The target was a glyoxalase/bleomycin resistance/dioxygenase family protein from Aeromonadaceae.

Target sequence: MFAFHHVTISVRELDTAEGFYRGLGFVPAYRWQDDEGQLQICHLRLGQALLELYCFRPVDDPELSAMPPWAHGFRLGLRHFALQVDDLDRALNALHGAGMLVDKPSPVKGQTCARYVFILDPDGNSVELLEGPLVEIQRPESDSLGR

Starting minibinder: SKKETKEKAIKVVKKLKKKVNEDLKPVAEELLKLVEELKPEDIDKIQVLSDKIFEENGRLGYSEEDSEEQMIKRGNLKTQMPQVIVMLKNEYKQ

The two are predicted to dock like this:
Amino acid sequence: MFAFHHVTISVRELDTAEGFYRGLGFVPAYRWQDDEGQLQICHLRLGQALLELYCFRPVDDPELSAMPPWAHGFRLGLRHFALQVDDLDRALNALHGAGMLVDKPSPVKGQTCARYVFILDPDGNSVELLEGPLVEIQRPESDSLGR
Amino acid sequence: SKKETKEKAIKVVKKLKKKVNEDLKPVAEELLKLVEELKPEDIDKIQVLSDKIFEENGRLGYSEEDSEEQMIKRGNLKTQMPQVIVMLKNEYKQ
Repeated sequence: MFAFHHVTISVRELDTAEGFYRGLGFVPAYRWQDDEGQLQICHLRLGQALLELYCFRPVDDPELSAMPPWAHGFRLGLRHFALQVDDLDRALNALHGAGMLVDKPSPVKGQTCARYVFILDPDGNSVELLEGPLVEIQRPESDSLGR
Repeated sequence: SKKETKEKAIKVVKKLKKKVNEDLKPVAEELLKLVEELKPEDIDKIQVLSDKIFEENGRLGYSEEDSEEQMIKRGNLKTQMPQVIVMLKNEYKQ
């Protein structure tokens, strides 16, 4: 039997990224670096979820990494990860008021009728904020997997 | 829009210029000029100058005398400046 363990993202600088994800409620759990200084790792926990941050030297920063998921969804690979929030408007107001977001995005309704928004971390990684628990009310033939 | 993104970036860079050490103020001023007269070919230089400021201004994010609240406010610039660079890349390099 398998269980989901973690997601890994690459970041330009660990302290900056850690500060951002701590503002989303993550708690630092582990840090490591190699002897050569080419890779640093940070683990952050949010409940049972584990987020792993990689900080490589040198940094590769392709322009498309900063685009919203719908702008490059046709490209193969991982897109984003999502965090559940109880009240999306309150969360966005708090994050924006705390200085964690330059721009406060407007929520939209997804295919599952749940409200969501994408925010960018300091490195352009896309994080979806999804309001409420995943609702398993019906399985549309084409859209049951994500929304 | 491009105009709104540029205005947001200018606001962040102005805050950054107020907080850098005196020896970095010329670098922050050059950064502000580049953002104000933004050209697509300048975005890489904007990234380089921003990186220089944060690497050389070791106390921008915190100091030994700062309260936890003051450290959080200083850290916000370290978060916001990379975000505005990403926003500029999205608007001007496509």

All structures and binding outcomes here were computed, not measured.

The first mutant, T79S, ranked worse than the starting design. In binder helix 4, T79 had rested against target F20 and M100. Serine keeps the hydroxyl but lacks the methyl group, which may have mattered in this particular pose, although the mutant could not be placed reliably enough to tell.

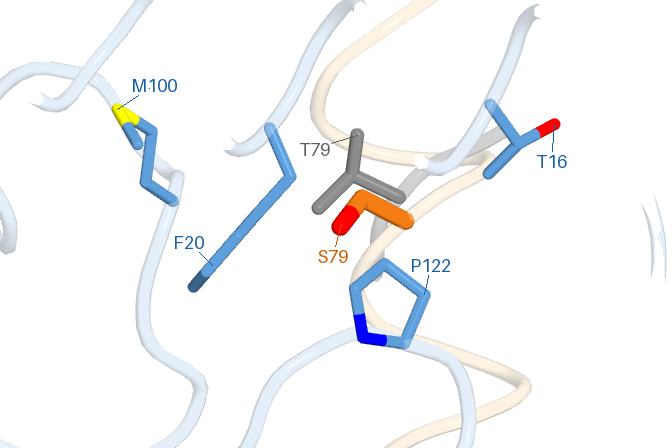
T79S beside target T16, F20, M100 and P122, with the old side chain gray, the new one orange and target residues blue. Only one of the repeated predictions is pictured each time, with dashes for its possible hydrogen bonds; the discussion ignores those that don't recur across predictions.

V84L also reduced predicted binding. The binder's V84, in helix 4, had lain against target V102, and the mutant had no dependable pose. The longer leucine may not have fitted that contact. The starting design remained the running best.

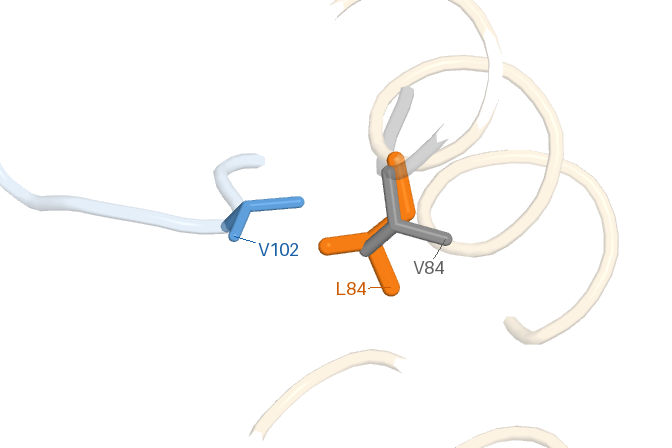
V84L beside target V102.

D51N/P82V brought a large predicted gain and became the running best. In binder helix 3, D51 had only grazed target R12, whereas N51 packed against it and hydrogen-bonded to target D61. In helix 4, V82 kept the proline's contact with target P122 and added target L64. The pose shifted, creating a salt bridge between binder E55 and target R12 and separating binder T79 from target M100. Replacing proline may have steadied the helix, but this mutant could not apportion credit between the edits.

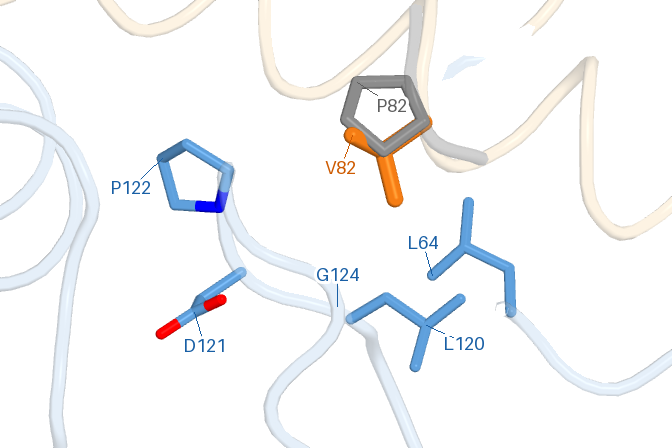
P82V among target L64, L120, D121, P122 and G124, with the old binder laid onto the new pose.

I72N/Q83W ranked far worse. Both edits lay in binder helix 4, where I72 had only brushed target G19 but Q83 had hydrogen-bonded to the backbone of target M100, V102 and L120. No reliable pose emerged. Bulky tryptophan cannot reproduce glutamine's amide bonding, a plausible cause, though I72N may have contributed.

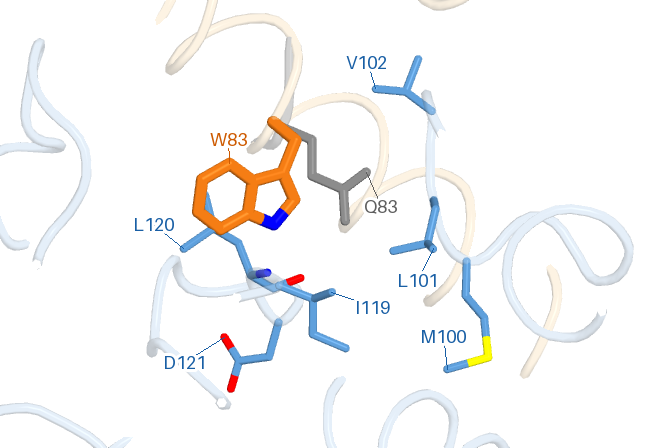
Q83W laid onto the earlier pose, near target M100, L101, V102 and L120.

Q47V/K89T gave a large predicted loss. Binder Q47 in helix 3 and K89 in helix 4 had both leaned on target L64, with K89 also hydrogen-bonding to its backbone. The shorter, branched replacements may have failed to reach that loop, but the mutant's placement was too uncertain to show this.

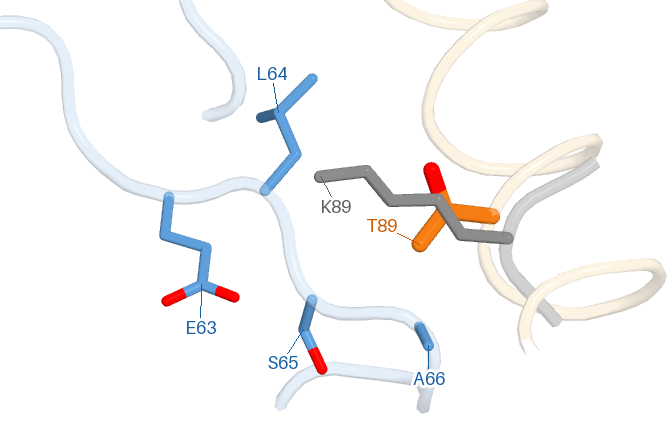
K89T laid onto the earlier pose, near target E63, L64, S65 and A66.

With K18E/Y62K, predicted binding improved, and both edits were carried forward. Position 18, in binder helix 1, had no persistent target contact before or after. The binder's loop residue Y62 had touched target D15 and R31, while K62 held no lasting contact. Binder D44 also came close to the like-charged target E63. These contacts did not explain the gain.

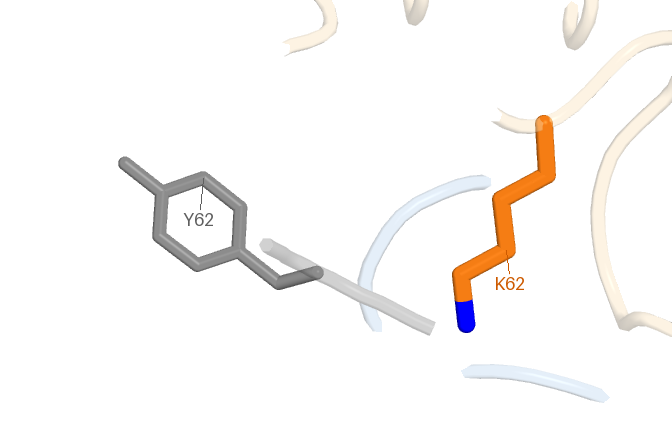
Y62K with the old binder laid onto the new pose and no target residue close enough to draw.

N51L/K89G ranked worse than the running best. Binder L51 traded the hydrogen bond to target D61 for nonpolar contacts with target P62 and L64, while G89 gave up the lysine's hold on target L64. Glycine also tends to loosen helices, so either edit could have been responsible.

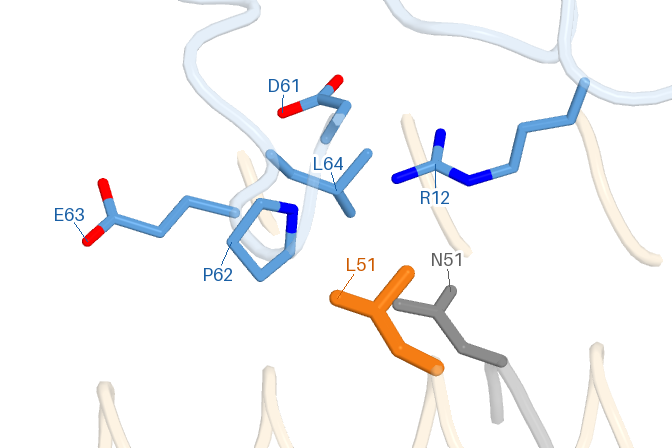
N51L among target R12, D61, P62, E63 and L64.

Q83L sharply reduced predicted binding. Leucine is close to glutamine in size, but its side chain cannot make the hydrogen bonds that binder Q83 had made to the backbone of target M100, V102 and L120. The mutant had no trustworthy pose. This suggested that the exposed target backbone needed a polar partner despite its hydrophobic side chains.

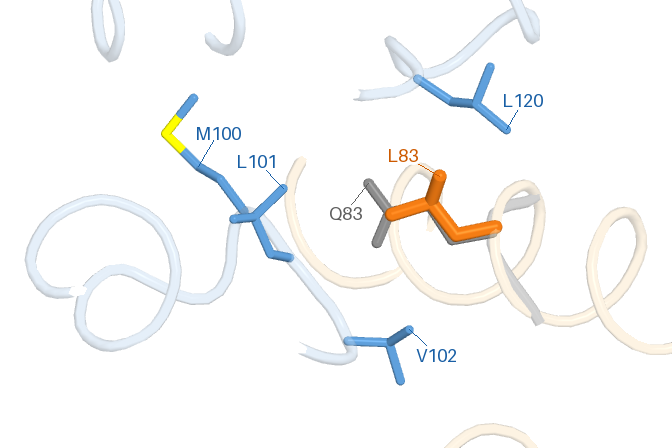
Q83L laid onto the earlier pose, near target M100, L101, V102 and L120.

T79S, tried again on the current running best, ranked better and was kept. Binder T79 had been touching target F20 and P122; S79 stayed against F20 and hydrogen-bonded to the backbone of target L120. Elsewhere, binder K8 and E68 gained packing against target V102 and R22, respectively, while binder N51 lost its bond to target D61. The same edit had been a predicted loss in the starting design. Perhaps the shifted pose, in which threonine no longer met target M100, had made its methyl dispensable.

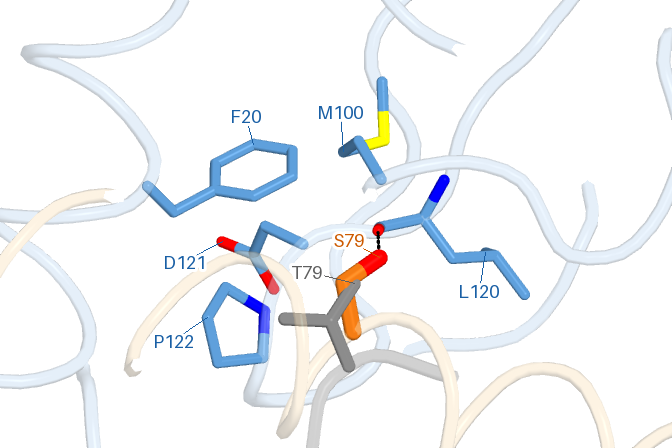
T79S among target F20, M100, L120, D121 and P122.

E68K/G75S produced a large predicted loss. In binder helix 4, E68 had formed a salt bridge with target R22, and K68 put a positive charge there instead. Binder G75 had only skimmed the target, whereas S75 pressed against target T16, G19 and F20 and bonded to the T16 backbone. Binder K78 and S79 lost their hydrogen bonds to the target backbone. Charge repulsion, crowding between the helices or both may have outweighed the added contacts.

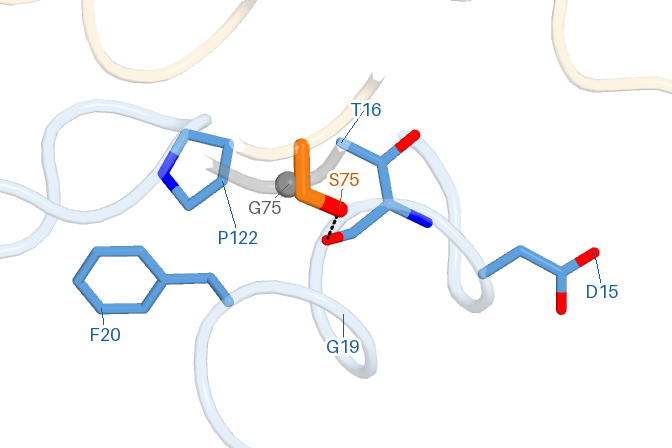
G75S among target D15, T16, G19, F20 and P122.

N51D left predicted binding essentially unchanged and was not kept. Binder D51 still lay against target R12 and added a salt bridge to it, but also sat near the negative target D61, so attraction and repulsion may have cancelled. This reversal hinted that P82V had driven the earlier D51N/P82V gain, although the background had since changed.

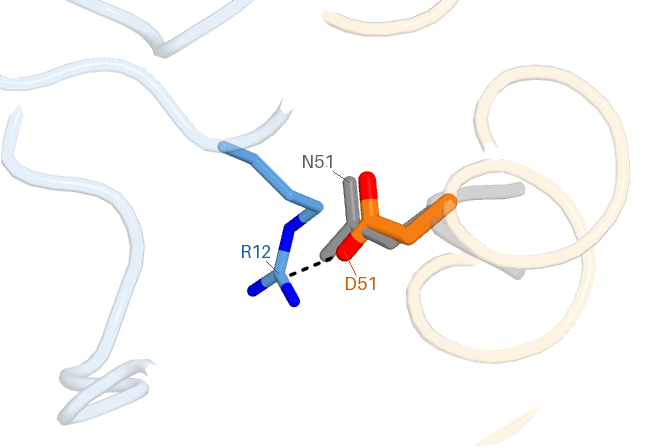
N51D beside target R12.

Q80R ranked about level with the running best, which stayed in place. In binder helix 4, Q80 had hydrogen-bonded to the backbone of target G99 and L101. Arginine kept the G99 bond and the packing against target G99 and V102, and lay against L101 without bonding to it. Either long polar side chain seemed to suit this site.

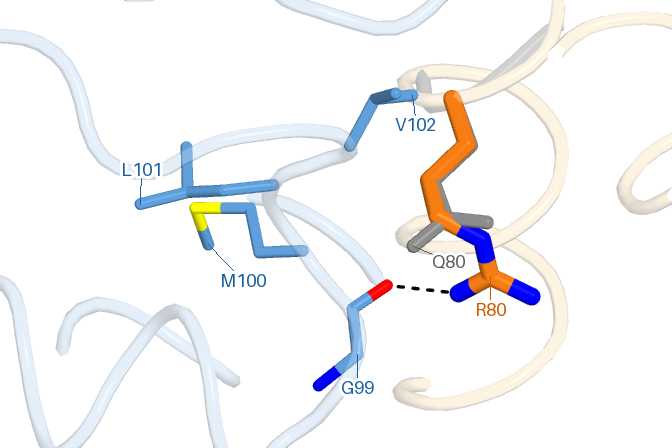
Q80R beside target G99, M100, L101 and V102.

N51D/Q83N was a predicted loss. Binder D51 again met both target R12 and D61, and since that edit alone had been neutral, Q83N was the likely cause. Binder N83 touched target L120 but lost glutamine's hydrogen bonds to the backbone of target M100 and V102. The same amide on a shorter side chain apparently could not reach.

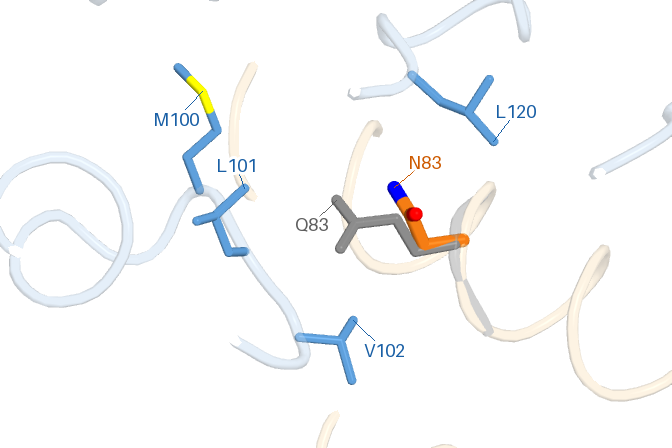
Q83N among target M100, L101, V102 and L120.

Predicted binding was reduced by R74L/V82L, both in binder helix 4. Position 74 made only glancing contact before and after. Binder L82 kept target L120 but exchanged target P122 for A66 and D123, and binder K78 and S79 lost their bonds to the target backbone. The larger leucine may have nudged the helix off this loop, though its effect was not isolated.

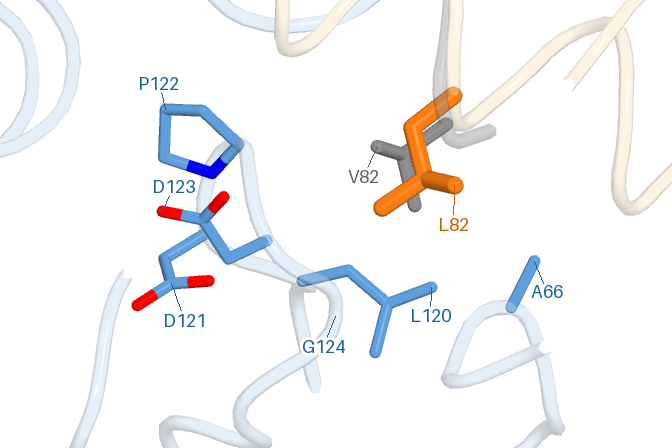
V82L among target A66, L120, D121, P122, D123 and G124.

Q47M ranked far worse. Binder Q47 had rested against target L64, and the mutant yielded no credible pose. Methionine should also suit a leucine neighbor, so that contact did not explain the loss. The result did suggest that Q47V could have contributed to the earlier Q47V/K89T loss.

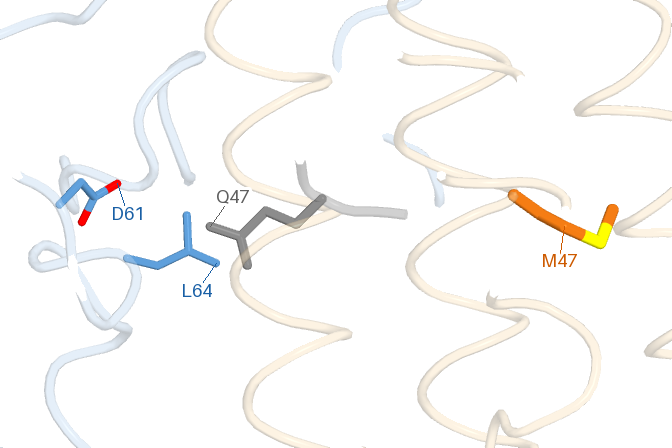
Q47M laid onto the earlier pose, near target D61 and L64.

The overall best design carried K18E/D51N/Y62K/T79S/P82V. It ranked far better than the start, and its interface was predicted with confidence.

Final sequence: SKKETKEKAIKVVKKLKEKVNEDLKPVAEELLKLVEELKPEDIDKIQVLSNKIFEENGRLGKSEEDSEEQMIKRGNLKSQMVQVIVMLKNEYKQ

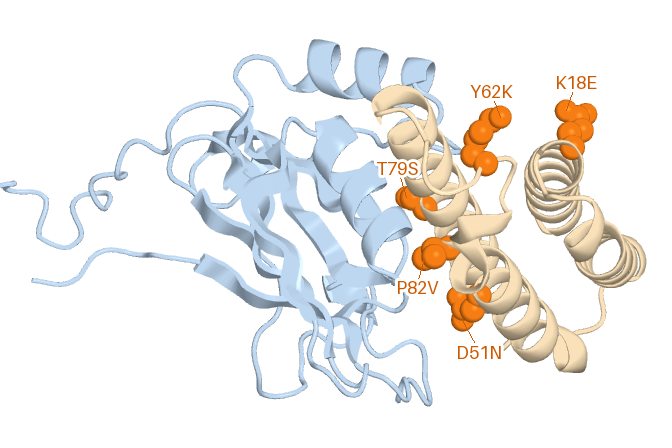
The whole final complex, with the target pale blue, the binder pale orange and side chains that differ from the start as orange spheres.

Against this target, the predictions favored a binder whose helix 4 hydrogen-bonded to exposed target backbone at A98 to V102, L120 and P122. Binder N76, K78, S79, Q80 and Q83 supplied those bonds. Position 83 appeared to need both the amide and the reach of glutamine, while position 80 also accepted arginine. Serine was preferred at 79 only after other edits were in place. Nonpolar packing came from binder V82 and V86 against target L120, and from binder V84 and M87 against target V102.

Around that core, the favored design paired binder K8, E55 and E68 with the oppositely charged target D103, R12 and R22, respectively, and kept binder Q47 against target L64. Binder position 51 took asparagine or aspartate about equally well. The predictions argued most directly against replacing binder Q83 or Q47, or enlarging V84. On the weaker evidence of paired edits, they also disfavored proline or leucine at binder position 82, a positive charge at 68, a side chain at 75 and the loss of lysine at 89.